# Nanobody variants against a bacterial reactive intermediate/imine deaminase

The target is a bacterial reactive intermediate/imine deaminase: MTGDRCTHTLITGEHFPKPAGPYSPGVSFERLVFVSGQGAVDPAAGKISSADTEMQTEQVLKNVQAILEASGSGLDYVLRCGVYLTDISEFRKMNAGYERMFGRHRPARTTVQVAALPGPEMKVEIDVIAYVP

The starting nanobody, numbered sequentially along its chain: QVQLQESGGGLVQPGGSLRLSCAASGFNFQFRGMNWVRQAPGEGREWVSSINWDGTKTYYADSVKGRFTIARDNVKNTLYLLMDSLKSDDTAVYYCARGPSRSRYNLDGYVSWGQGTQVTVSS

Here is the predicted structure of the unmutated complex.
């Protein structure tokens, strides 16, 4: 009856921001979890609350953690991150928030400056690929 | 270094209560899911309960549902298991473990384990 072989699951929940467009917060397939790029929206407030890149990075990764937990994963199981900054000179501030959240876990990572992010208050966006243990 | 230290185990009569604690250090406890797992003598490990990072979702094995309560204090970095209406079948070493807050996966995916605390339920 159900055609679940080779299918994926859309990740939904209430502890992370709603998508701002026609995409899911994340998608799981088999043991892999793909988390859409997250900005520093506080899910309770519905907006970005800090202009500080370190604090935004922490909030981004809280949102990532909440999406991962909805699929049975977590930050300890992240394999790869894409990190997108509006200003690469803030690399060290981003790293401080990033390391606070990941601790000793070291995913593969790309870090780049981009011309713009979709929200005017956004200083950082992060997407991840993780696995379900 | 990551440390998980359980306490609060002991000998109790059937129908009694215990509260287990697990002190956590060396990792971002407040942003990680936590679990209780137990191991009876001669048996494999059995998942007991899980709690997500902010405590808003809790999960229980059918064998303990309604009798055990998992909780966390993210200020004190402490995980708890309140055990009521204890039965002889609850006799085990109880471990806290860092890992996903759901029971649908192999326990081998948990990344950190405590040393355990013995709970013995006997008349």
């Amino acid at each position: 009856m159900t055609g679940d072989r080779c299918t994926h699951t859309l990740i939904t929940g209430e502890h992370f921001p709603k998508p701002a467009g026609p995409y899911s917060p994340g998608v799981s397939f088999e043991r892999l979890v793909f988390v859409s790029g997250q900005g520093a929206v506080d899910p309770a407030a519905g907006k970005i609350s800090s202009a500080d890149t370190e604090m935004q990075t922490e909030q981004v990764l809280k949102n990532v953690q909440a999406i991962l937990e909805a699929s049975g994963s977590g930050l300890d199981y992240v394999l790869r991150c894409g990190v997108y900054l509006t200003d690469i000179s803030e690399f060290r501030k981003m790293n401080a928030g990033y390391e606070r959240m990941f601790g000793r876990h070291r995913p593969a990572r790309t870090t780049v400056q981009v011309a713009a992010l979709p929200g005017p208050e956004m200083k950082v966006e992060i997407d991840v690929i993780a696995y379900v243990p | 270094q990551v440390q998980l230290q359980e306490s609060g185990g002991g000998l109790v009569q059937p129908g009694g209560s215990l509260r287990l604690s697990c002190a956590a250090s060396g990792f971002n406890f407040q942003f990680r899911g936590m679990n209780w797992v137990r191991q009876a003598p001669g048996e494999g490990r059995e998942w007991v309960s899980s709690i997500n990072w902010d405590g808003t979702k809790t999960y229980y094995a059918d064998s303990v549902k309604g009798r055990f309560t998992i909780a966390r204090d993210n200020v004190k970095n402490t995980l708890y298991l309140l055990m009521d209406s204890l039965k002889s079948d609850d006799t085990a070493v109880y471990y806290c473990a860092r890992g996903p807050s759901r029971s649908r996966y192999n326990l081998d995916g948990y990344v950190s384990w405590g040393q355990g605390t013995q709970v013995t339920v006997s008349s």

All structures and binding outcomes here are computed predictions, not measurements.

## Round 1

R102->L + V111->P changes two positions in the binder's CDR3. R102 hydrogen-bonds to the backbone of target A70, and V111 rests against target Y77.

With this pair, the binder's predicted hold on the target loosens, so the starting design remains the template, the best design so far. The variant has no reliable pose. Leucine cannot make arginine's side-chain hydrogen bond and proline restricts the backbone, so either could be responsible.

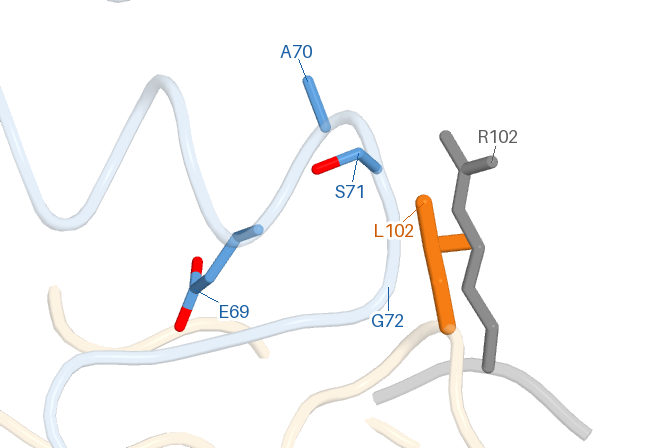
R102->L near target E69, A70, S71 and G72, with the old side chain gray, the new one orange and target residues blue. Throughout, dashed lines are the polar contacts of just the one model drawn; the text follows the consensus of the predictions, so the two can differ.

## Round 2

Next is W53->D + Y105->R. W53 in CDR2 lies against target E69 and hydrogen-bonds to it, while Y105 in CDR3 has no consistent partner.

What this pair produces is weaker predicted binding, with no dependable placement. Repulsion between aspartate and E69 is plausible, though the two replacements cannot be separated.

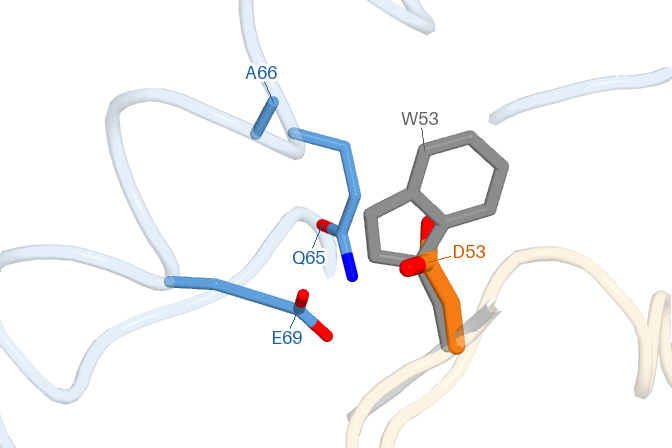
W53->D laid onto the template's pose, with target Q65, A66 and E69.

## Round 3

Here N52->H is examined, at a CDR2 position that only grazes target E69.

Predicted binding is diminished by it. The bound arrangement is uncertain, so contacts cannot explain why histidine fares worse in this template.

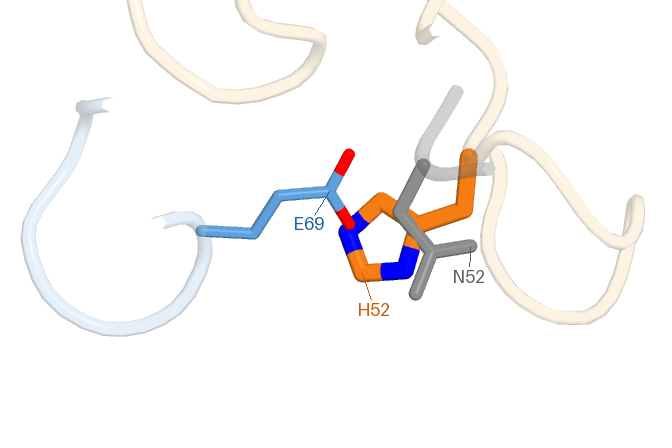
N52->H beside target E69.

## Round 4

N52->Y + R104->L replaces the same asparagine near target E69, along with a CDR3 arginine that makes no lasting contact.

The prediction is impaired binding, and the template stays. Without a trustworthy pose, neither replacement can be singled out.

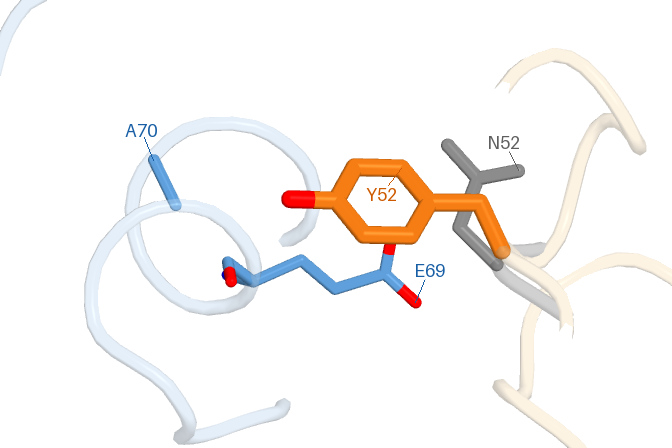
N52->Y laid onto the template's pose, with target E69 and A70.

## Round 5

Y105->A + Y110->F alters two CDR3 tyrosines. Y105 has no regular target contact, and Y110 just brushes target Y77.

With these replacements, the modelled hold tightens, and the variant becomes the template. A105 still lacks a steady partner, and F110 still only brushes Y77. Elsewhere, binder N28 gains packing against target R100. Binder R102 takes over from binder P100 against target G72 and loses its hydrogen bond to target A70. The benefit may therefore be indirect, through how the loop sits.

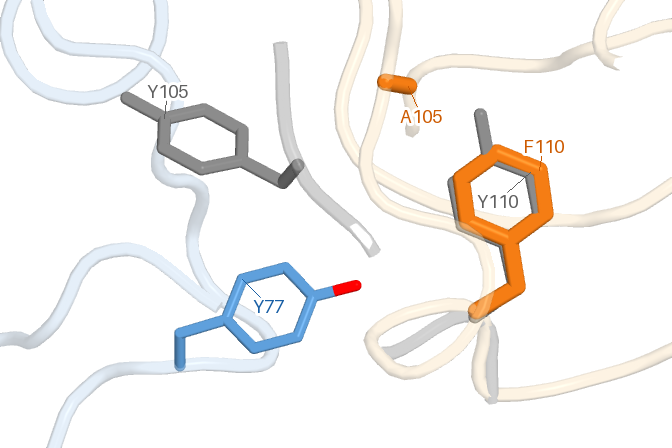
Y105->A + Y110->F with target Y77, the old binder laid onto the new pose.

## Round 6

In G33->S + N106->D, both original residues make marginal contacts: G33 in CDR1 with target Q65 and E69, and N106 in CDR3 with target P133.

What comes out is essentially unaltered predicted binding, so neither is kept. S33 hydrogen-bonds to E69, while D106 has no stable contact. Binder N28 and W53 lose their packing against target R100 and E69, respectively, which may cancel the new bond's value.

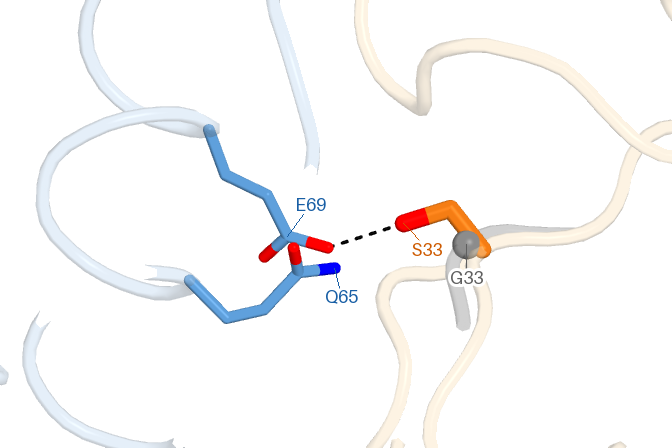
G33->S beside target Q65 and E69.

## Round 7

This round examines W53->F. In the current template, the tryptophan lies against K62, Q65 and E69 on a target helix.

Predicted binding is enhanced, and F53 joins the template. It keeps all three partners, adds target A66 and hydrogen-bonds to E69 through its backbone, although binder R102 loses its packing on target G72. The smaller ring probably sits more snugly on the helix, where alanine's short side chain leaves room.

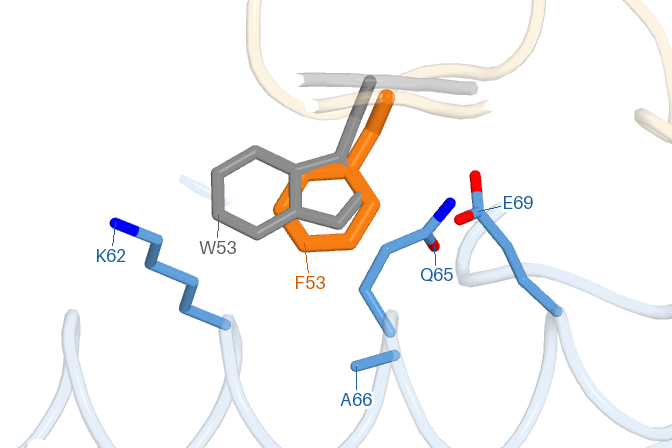
W53->F with target K62, Q65, A66 and E69.

## Round 8

F110->S puts a small polar side chain in place of a ring that scarcely reaches target Y77.

The computed result is severely impaired binding, with no credible pose. So light a contact hardly explains the loss. The ring may instead support CDR3, where its neighbours G109 and V111 engage Y77.

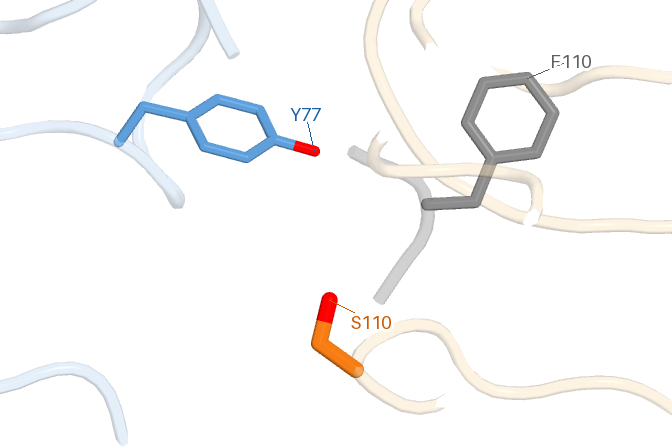
F110->S laid onto the template's pose, with target Y77.

## Round 9

R98->Y + P100->L changes two CDR3 residues facing target loops. R98 forms a salt bridge with target D76, and P100 nestles against target Y77 and P133.

With both replaced, the predicted hold loosens sharply, and no clear pose emerges. Tyrosine cannot supply the positive charge, and leucine lacks proline's rigid ring, so both may contribute.

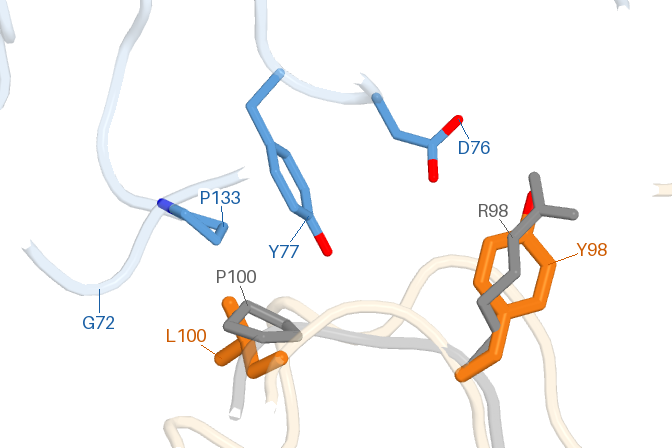
R98->Y + P100->L with target G72, D76, Y77 and P133.

## Round 10

G33->H + P100->L combines the same change at the proline touching target Y77 and P133 with a ring in place of the glycine skimming target Q65 and E69.

What this produces is far weaker predicted binding and an unresolved pose. P100->L is now common to two large losses, but it is not tested alone, and histidine could also crowd the helix.

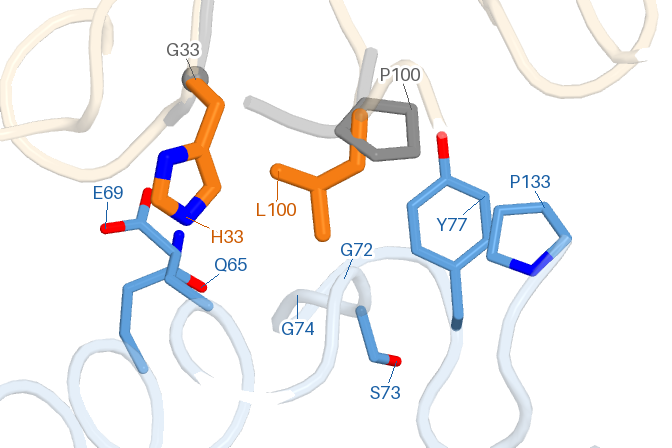
G33->H + P100->L laid onto the template's pose, with target Q65, E69, G72, S73, G74, Y77 and P133.

## Round 11

Here F53->Y adds a hydroxyl to the ring covering target K62, Q65, A66 and E69.

Modelled binding is diminished, so F53 stays. Y53 loses K62 but retains the other contacts, and binder N106 gains packing on target P133. Since phenylalanine outranks both tyrosine and tryptophan, this spot seems to prefer a compact, wholly nonpolar ring.

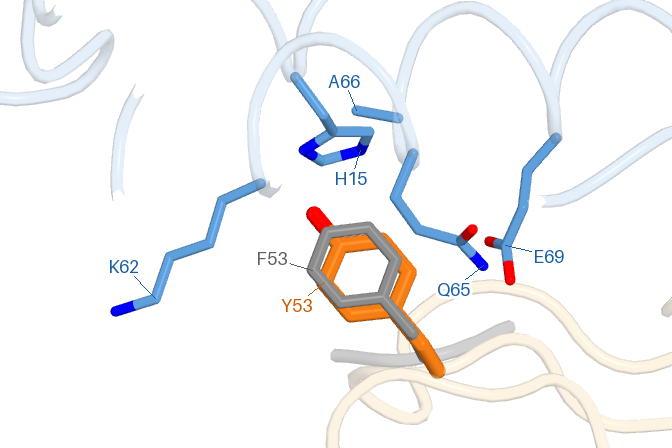
F53->Y with target H15, K62, Q65, A66 and E69.

## Round 12

R98->A shortens the arginine that pairs with target D76 to a methyl side chain.

The prediction is greatly impaired binding, with no settled pose. This single replacement isolates R98, and the missing salt bridge is the likeliest cause. The same loss could account for round 9.

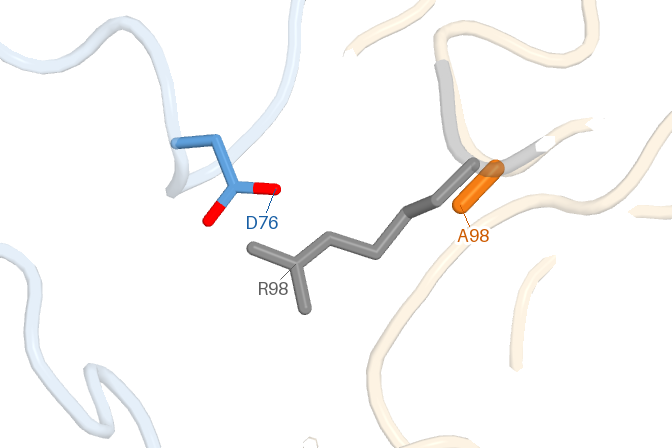
R98->A beside target D76.

## Round 13

N52->H returns, on a template now carrying F53, A105 and F110. The asparagine still makes only glancing contact with target E69.

With histidine, the predicted hold tightens, and H52 is carried forward. It presses against E69, which also gains hydrogen bonds from binder S101 and the backbone of binder G33. These apparently outweigh binder D54 coming close to the like-charged E69.

This replacement loses in round 3, so its value depends on the background. The smaller neighbour at 53 may make room for it, though the CDR3 changes could matter too.

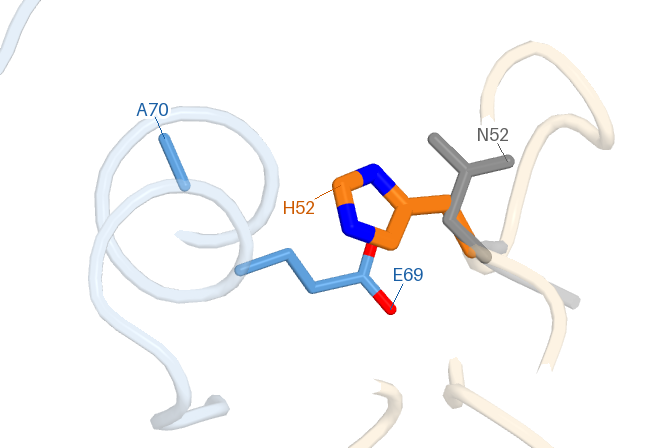
N52->H with target E69 and A70.

## Round 14

F31->Y + S101->P spans CDR1 and CDR3. F31 leans on target K62 and M101, with a backbone hydrogen bond to target Q65. Binder S101 hydrogen-bonds to target E69.

What the pair produces is tighter predicted binding, and both enter the template. Y31 keeps the same contacts, while P101 trades the hydrogen bond for packing against E69. Binder P100 gains target G72 and S73, binder R102 comes off G72, and binder D54 no longer sits close to E69. Proline may steady CDR3 in a useful shape, but neither replacement can take sole credit.

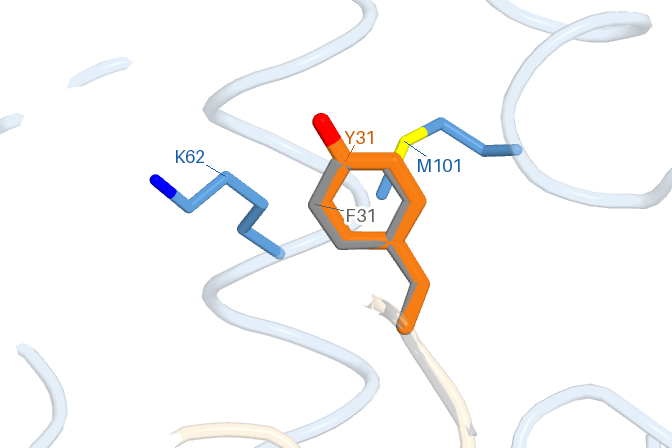
F31->Y with target K62 and M101.

## Round 15

Here R32->E is examined. This CDR1 arginine lies against target L75 and D76, forms a salt bridge with D76, and hydrogen-bonds to the backbone of target M101 and F102.

Predicted binding is drastically diminished, the pose is unreliable, and R32 stays. Glutamate cannot donate those hydrogen bonds and probably repels D76.

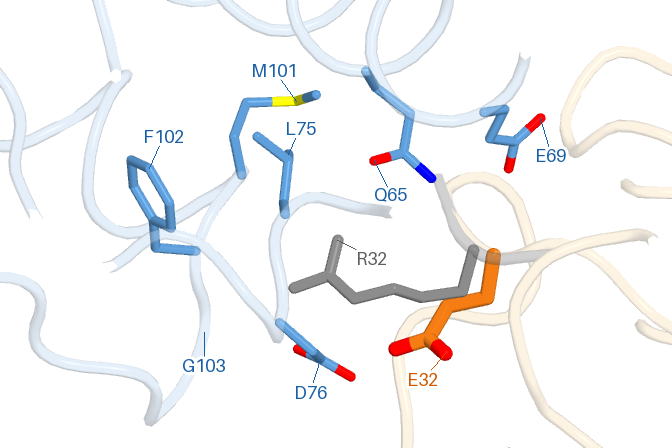
R32->E with target Q65, E69, L75, D76, M101, F102 and G103.

## The design and its interface

The best design is the round 14 template, carrying F31->Y + N52->H + W53->F + S101->P + Y105->A + Y110->F. Its interface is confidently modelled, and its predicted binding is far better than the starting nanobody's.

Its sequence: QVQLQESGGGLVQPGGSLRLSCAASGFNFQYRGMNWVRQAPGEGREWVSSIHFDGTKTYYADSVKGRFTIARDNVKNTLYLLMDSLKSDDTAVYYCARGPPRSRANLDGFVSWGQGTQVTVSS

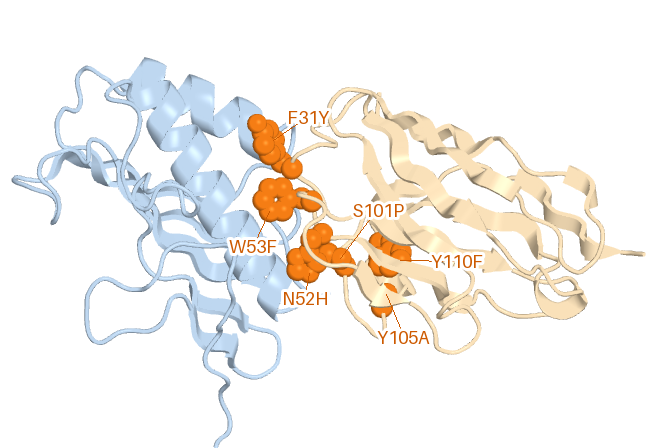
The whole final complex, with the target pale blue, the binder pale orange and side chains that differ from the start as orange spheres.

The predictions favor arginines at binder positions 32 and 98, both paired with target D76. Along the target helix, they favor an aromatic ring at 31 against K62 and nearby M101, and phenylalanine at 53 against Q65, A66 and E69. In this background, binder H52, P101 and the G33 backbone also gather around E69.

Against the target's loops, the favored CDR3 keeps a compact proline at 100 on G72, S73, Y77 and P133, with binder G109 and V111 meeting Y77. It also keeps a ring at 110, despite little direct contact.

The predictions argue against removing either arginine's positive charge, putting a larger or more polar residue at 53, or shrinking 110 to serine. An added hydrogen bond is not expected to help automatically when packing is lost elsewhere.